Scientist: The target is an archaeal DUF424 domain-containing protein, and the binder is a nanobody.

Target: MPIRMKVYHRGKETLVAAADADLIGKTFREGKLKIEVGKFYEGDVVTEEAFLDHLKLATIGNFVGKETIDAAKRGGYASDDGVLWIGGVPHAQYVLMIG

Starting nanobody: QVQLVESGGGLVQPGGSLRLSCAASGFSFLKYFMNWVRQPPGKGLEWVSGINNLGDLETYADSVEGRFTIIRDNDKKMVYLQMTSLKTEDTAVYYCAKDYMFSPFGSPSSRQFYSEGQGTQVTVSS

Structure prediction before any mutation:
């Protein structure tokens, strides 16, 4: 499953938004929760290696989908404790807490 | 210095609409989940809605689902609450609040809020 990734710069923050390519454009709901895998994730197709290389410079990460989150876990940017499942789709976040 | 400034409240009739605004400054807005909480007359704080840092994940209390919409604008550092089909029980002072971690299921852990601003009064009365 290809990973799609887009990088955002806002002040001192670098945010990496990444998702499994086949989830982009879809909305998932479960109970009180709604996630829209929209244009913020419509970036370049990247390898896991390239994805993790960008995460080395990131201060924030938003990850959607099993393949993307498994890759983030392998790099140490996500853990099972931080995964939220919405309609069978996992969502995780990374925040660098410096300062 | 952290500041959250709420506005847009007012007096409306039942069934009416209002849009609340929250202007944020003094902190790294993109790192935080944002929430609306409210305090009805003579009661404690009650969670209303939350939105994650990117704005792609939203949650609502059962009492407002289908009637209220939370929106964030990361470029302007703004949070909004679009309220429709207002009821007398929606009468409250409304506050926005920031949170590093937010339970999307509305659990008690989501109550780590600081009332940073003055709030904005919403009164729903005939």
């Amino acid at each position: 499953m290809p990973i799609r990734m887009k990088v955002y710069h806002r002040g001192k923050e670098t945010l990496v938004a990444a998702a499994d390519a086949d989830l982009i454009g879809k909305t998932f709901r479960e109970g009180k929760l709604k996630i829209e895998v929209g244009k913020f994730y419509e970036g370049d197709v990247v390898t896991e290696e390239a994805f993790l290389d960008h995460l080395k410079l990131a201060t924030i990460g938003n990850f959607v989908g099993k393949e993307t989150i498994d890759a983030a876990k392998r790099g140490g940017y996500a853990s099972d404790d931080g995964v939220l499942w919405i309609g069978g789709v996992p969502h995780a976040q990374y925040v660098l807490m410096i300062g | 210095q952290v500041q959250l400034v709420e506005s847009g409240g007012g007096l409306v009739q039942p069934g009416g609409s209002l849009r609340l605004s929250c202007a944020a400054s003094g902190f790294s807005f993109l790192k935080y989940f944002m929430n609306w909480v409210r305090q009805p007359p003579g009661k404690g704080l009650e969670w209303v809605s939350g939105i994650n840092n990117l704005g792609d994940l939203e949650t609502y209390a059962d009492s407002v689902e289908g009637r209220f919409t939370i929106i964030r604008d990361n470029d302007k550092k703004m949070v909004y609450l679009q309220m429709t089909s207002l009821k007398t029980e929606d009468t409250a002072v409304y506050y926005c609040a920031k949170d590093y971690m937010f339970s999307p299921f509305g659990s008690p852990s989501s109550r780590q809020f600081y009332s940073e601003g003055q709030g904005t009064q919403v009164t729903v009365s005939s």

Where do they meet?

Colleague: Mainly on the target's strands and a neighboring helix. Every structure and binding outcome here comes from computation rather than measurement. Numbering runs sequentially along each chain, without an antibody scheme.

Scientist: The first trial makes K31->R and S103->G in the binder. K31 touches target I60 and V95, salt-bridges E13 and hydrogen-bonds to L96's backbone; S103 has no steady contact. What happens?

Colleague: Computed binding goes up, and both substitutions stay. R31 keeps those contacts except V95, G103 grazes target Q93, and binder T59 gains a hydrogen bond to target K32's backbone. Arginine plausibly suits the acidic E13, but either substitution could be responsible.

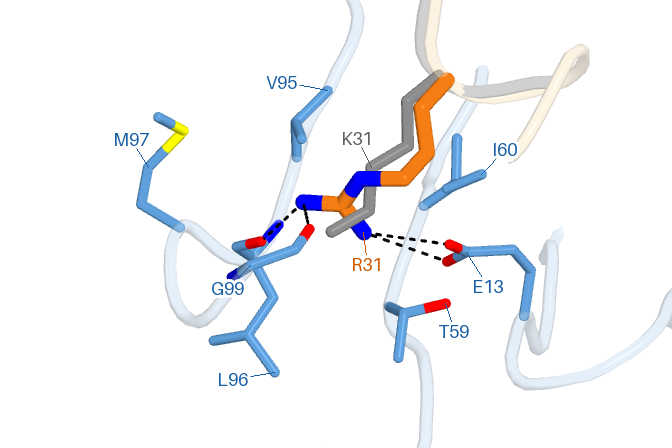
K31->R near target E13, I60 and L96, with the old side chain gray, the new orange and target residues blue. Here and below, any dashes link polar atoms that lie close in one sampled model; a bond that most other predictions lack is treated as absent in the text.

Scientist: What about R31->M, E58->Y and G103->H? R31 pairs with target E13, E58 bonds backbone to backbone with K34, and G103 grazes Q93.

Colleague: The variant is a far poorer predicted binder, with no reliable placement on the target. Losing the salt bridge may contribute.

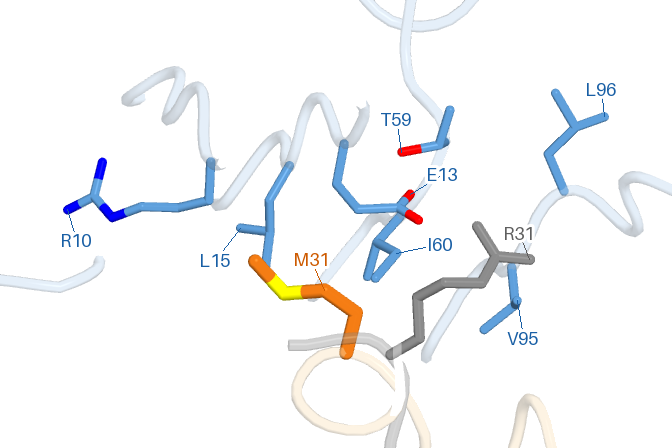
R31->M near target E13, I60 and V95.

Scientist: And L54->I, L57->I and E58->T? L54 touches target L15, F40, Y41 and N62; L57 touches I35, I86 and H91; E58 pairs with K34's backbone.

Colleague: This is predicted to bind far more tightly and becomes the best design so far. Those contacts persist except L15, while binder L30 adds target E13 and R31 regains V95. All three new residues are beta-branched, which might favor an extended backbone beside the target's strand.

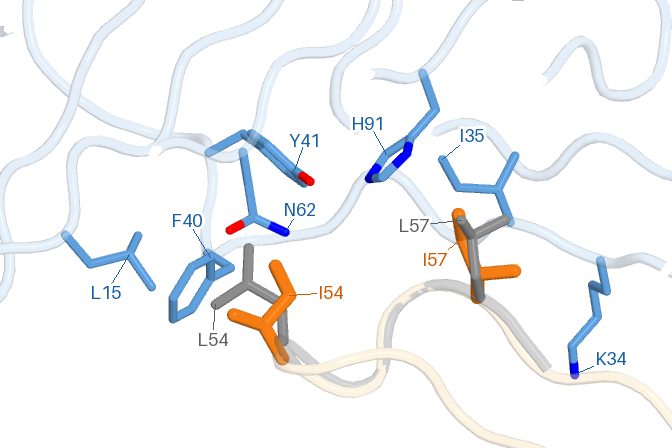
L57->I and L54->I near target I35, F40, Y41 and H91.

Scientist: Next come D56->T and P104->F. D56 touches target I35 and Y41, hydrogen-bonds to Y41 and pairs with E36's backbone; P104 lacks steady contacts.

Colleague: Computed binding drops sharply. T56 keeps the backbone pairing and touches target F40 and Y41, while F104 finds no steady partner. The lost hydrogen bond to Y41 may matter, though binder S28 and R31 also lose contacts.

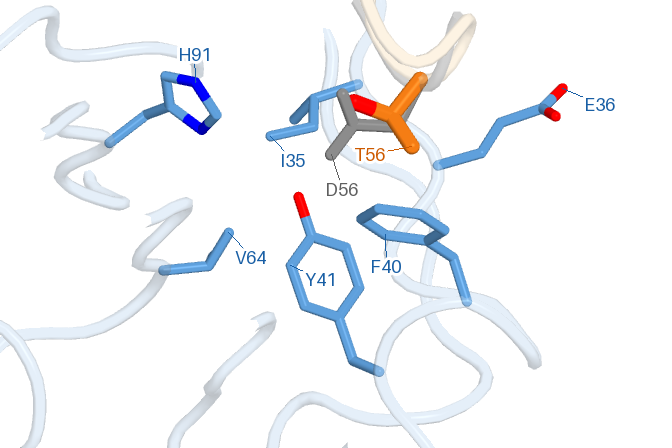
D56->T near target E36, F40 and Y41.

Scientist: How do N52->D and F102->P fare? N52 only brushes target N62 and H91, and F102 brushes L84.

Colleague: They underperform badly in silico. D52 keeps its faint contacts and P102 has no steady ones, which hardly explains it. A poorly accommodated charge or a proline-constrained loop might.

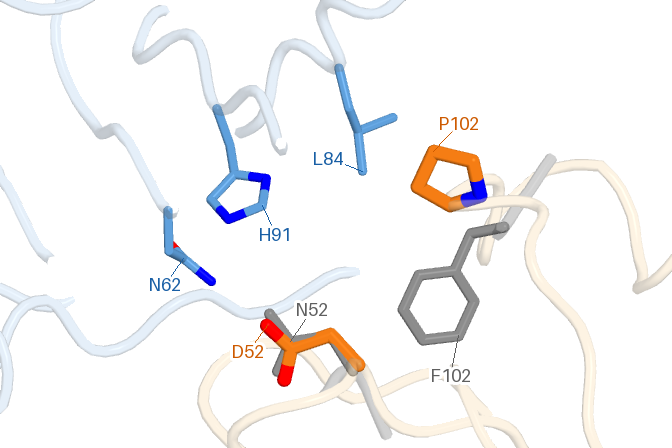
N52->D and F102->P with target N62, L84 and H91.

Scientist: Take R31->W and N53->T. R31 contacts target E13, I60, V95 and L96; N53 hydrogen-bonds to N62.

Colleague: The pair is predicted to bind far more weakly, and no convincing complex emerges. Tryptophan cannot form the salt bridge, and threonine may not reach N62.

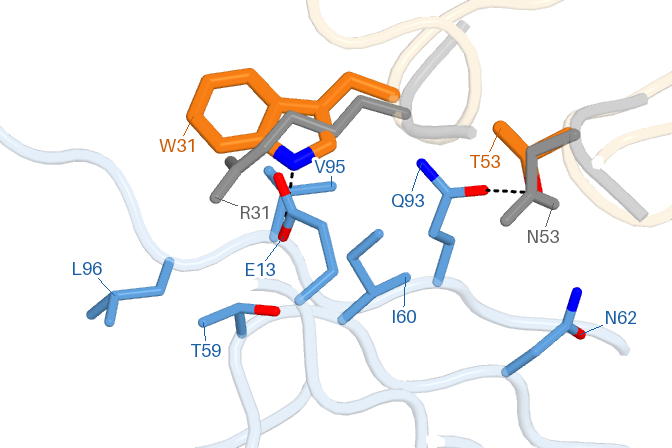
R31->W and N53->T near target E13, I60 and N62.

Scientist: What of D56->R and G106->L? D56 bonds to target Y41 and E36; G106 has no steady partner.

Colleague: Computed binding falls steeply, leaving the placement uncertain. A long cation may fit poorly where a short acid accepts tyrosine's hydrogen bond, though losing glycine could also strain its loop.

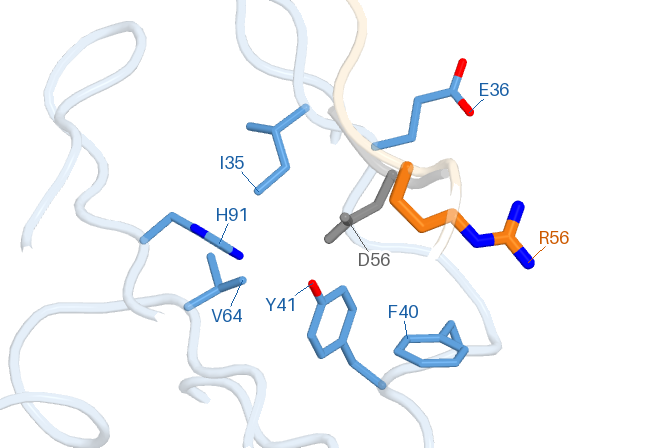
D56->R near target I35, E36 and Y41.

Scientist: And L30->E with F105->R? L30 lies against target R10, E13, L15 and I60; F105 grazes L33.

Colleague: That makes a much poorer predicted binder. E30 retains R10 and E13 but loses the hydrophobic L15 and I60, and R105 has no steady contact. This patch probably prefers a nonpolar side chain.

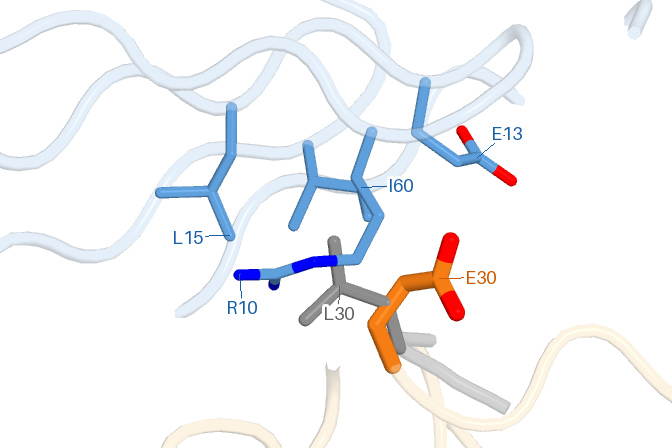
L30->E near target R10, E13, L15 and I60.

Scientist: Consider F33->T and D56->L. F33 skims target Q93, while D56 bonds to Y41 and E36.

Colleague: The design greatly underperforms in silico and has no dependable pose. Leucine's side chain cannot hydrogen-bond to Y41, a possible cause alongside the lost aromatic ring.

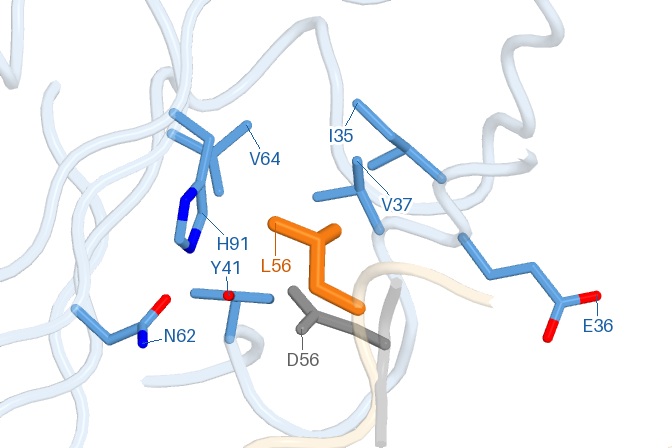
D56->L near target I35, E36 and Y41.

Scientist: What about I54->M with D56->E? I54 touches target F40, Y41 and N62, and D56 shares Y41.

Colleague: Computed binding goes far down, with no trustworthy arrangement. Glutamate preserves the charge, so aspartate's shorter reach may matter, unless methionine is responsible.

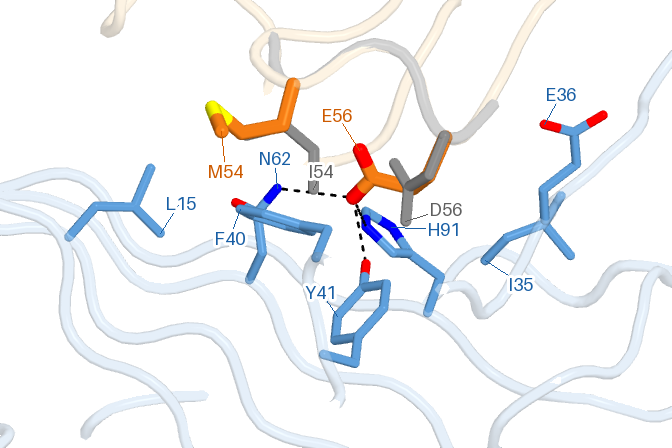
D56->E and I54->M near target F40, Y41 and N62.

Scientist: Then L30->Y and I57->T? L30 sits on the target patch around L15 and I60; I57 meets I35, I86 and H91.

Colleague: This variant is predicted to bind much more weakly and cannot be placed confidently. Tyrosine may crowd one patch, while threonine offers the other less nonpolar surface.

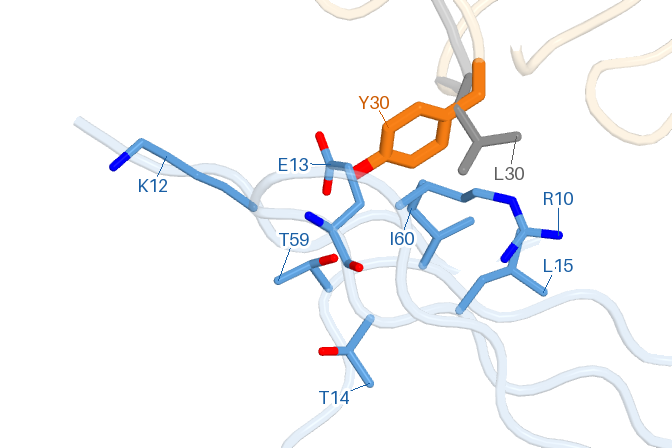
L30->Y near target R10, L15 and I60, with the variant laid onto the earlier design's pose.

Scientist: And L30->R with T58->R? L30 occupies that same patch, and T58 pairs with target K34's backbone.

Colleague: It is a far poorer predicted binder, without a credible pose. Repulsion from target R10 and K34 is one possible reason.

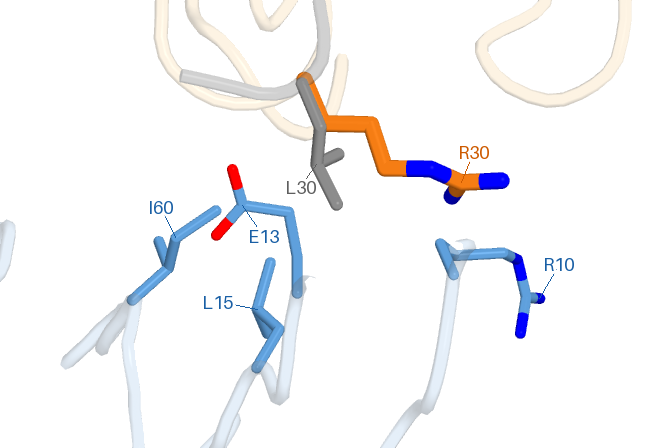
L30->R near target R10, E13 and L15, with the variant laid onto the earlier design's pose.

Scientist: How about I54->L and P104->F? I54 contacts target F40, Y41 and N62; P104 contacts nothing steadily.

Colleague: Computed binding is about unchanged, so neither is kept. L54 adds target L15 and F104 brushes L33, while binder L30 loses target E13 and R31 loses V95. Position 54 seems to accept either isomer, and tolerance of F104 points to D56->T as the earlier problem.

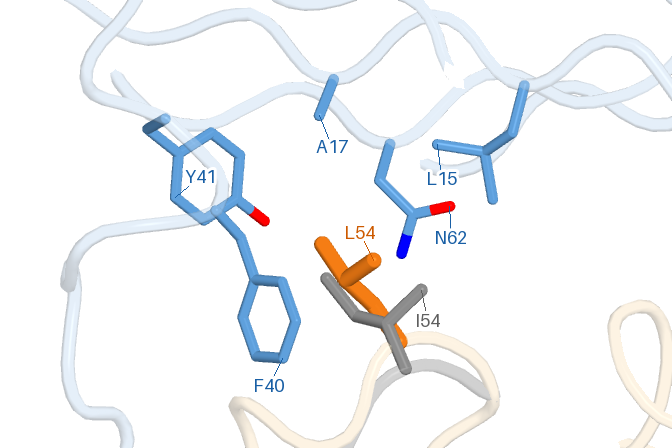
I54->L near target L15, F40 and Y41.

Scientist: Suppose I54->L comes with I57->F, changing the residues against target F40 and Y41, and I35, I86 and H91, respectively?

Colleague: That underperforms heavily in silico, with no reliable complex. Since L54 is tolerated in the previous trial, the ring at 57 is the likelier cause, perhaps through crowding.

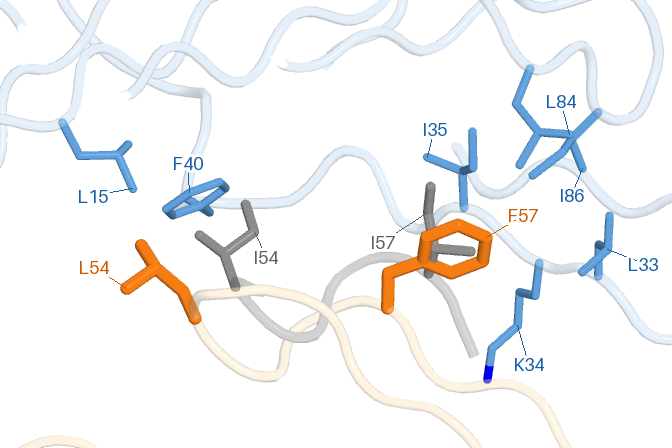
I57->F and I54->L near target I35, F40 and I86.

Scientist: Next are R31->M, N53->T and T59->Y. R31 salt-bridges target E13, N53 bonds to N62, and T59 touches L33 and bonds to K32's backbone.

Colleague: Computed binding plunges, and the pose is unresolved. Three polar interactions are at risk together, so no single substitution can be blamed.

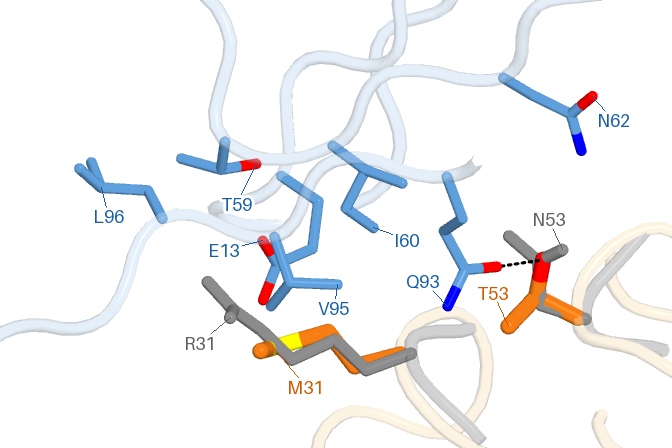
R31->M and N53->T near target E13, N62 and Q93.

Scientist: What about S28->K and T59->G? S28 hydrogen-bonds to target E13; T59 contacts K32 and L33.

Colleague: This outperforms the best design so far in silico and replaces it. K28 touches target G99 and hydrogen-bonds to its backbone. G59 only grazes K32 and L33, but binder Y60 gains a backbone pairing with target K32. Binder I54 and D56 lose packing against target Y41 and I35, respectively. Glycine may let the strand pairing extend, though lysine could equally supply the gain.

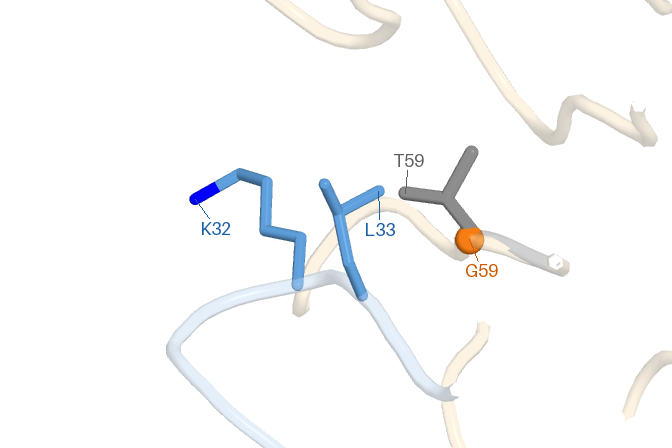
T59->G near target K32 and L33.

Scientist: And K28->N with F102->V? K28 contacts target G99, and F102 now rests against Q93.

Colleague: It is an about equally good predicted binder and is not adopted. N28 merely brushes target E13, and V102 has no steady contact. Both old contacts seem dispensable, hinting that G59 matters more than K28.

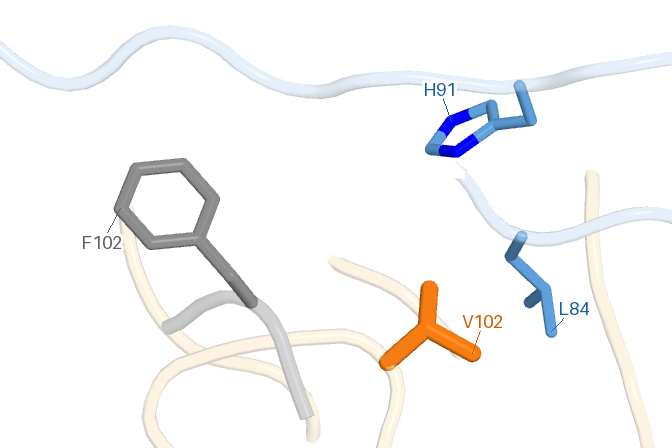
F102->V with target L84 and H91, the old binder laid onto the new pose.

Scientist: How do I57->L and F102->H fare? I57 touches target I35, I86 and H91; F102 touches Q93.

Colleague: Computed binding stays roughly level, and neither is kept. L57 holds the same partners and H102 meets target G82. Binder N52 gains a hydrogen bond to target H91, while binder D62 loses its salt bridge with target K32. Either isomer apparently fits at 57.

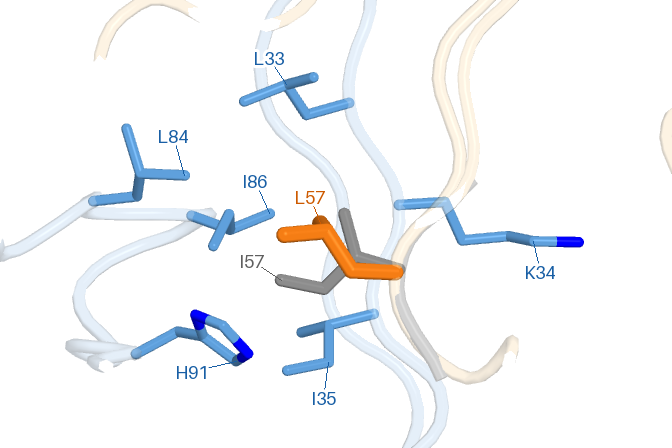
I57->L near target I35, I86 and H91.

Scientist: Which design is best overall?

Colleague: The one carrying S28->K, K31->R, L54->I, L57->I, E58->T, T59->G and S103->G. It is predicted to bind far more tightly than the start, with a confidently modelled interface.

Final nanobody: QVQLVESGGGLVQPGGSLRLSCAASGFKFLRYFMNWVRQPPGKGLEWVSGINNIGDITGYADSVEGRFTIIRDNDKKMVYLQMTSLKTEDTAVYYCAKDYMFGPFGSPSSRQFYSEGQGTQVTVSS

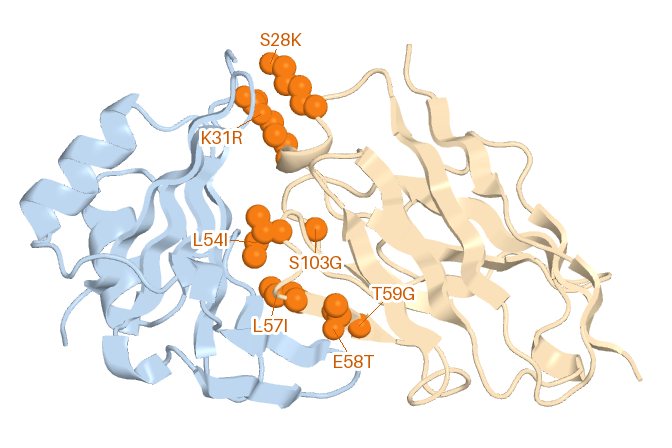
The final complex, with the target pale blue, the binder pale orange and side chains that differ from the start as orange spheres.

Scientist: So what does this target want from a binder?

Colleague: The predictions favor backbone pairing from binder positions 56, 58 and 60 to target E36, K34 and K32, with threonine at 58 and glycine at 59. They favor aliphatic packing: leucine at 30 against target L15 and I60, and leucine or isoleucine at 54 against F40 and at 57 against I35, I86 and H91. The favored polar partners are binder R31 for target E13, N53 for N62, and especially D56 for Y41. Binder positions 28, 102 and 104 look more permissive.

Because substitutions come in groups, these preferences are inferences. On that basis, avoid replacing D56, removing the positive charge at 31, putting charged or aromatic residues at 30, placing phenylalanine or threonine at 57, or combining aspartate at 52 with proline at 102.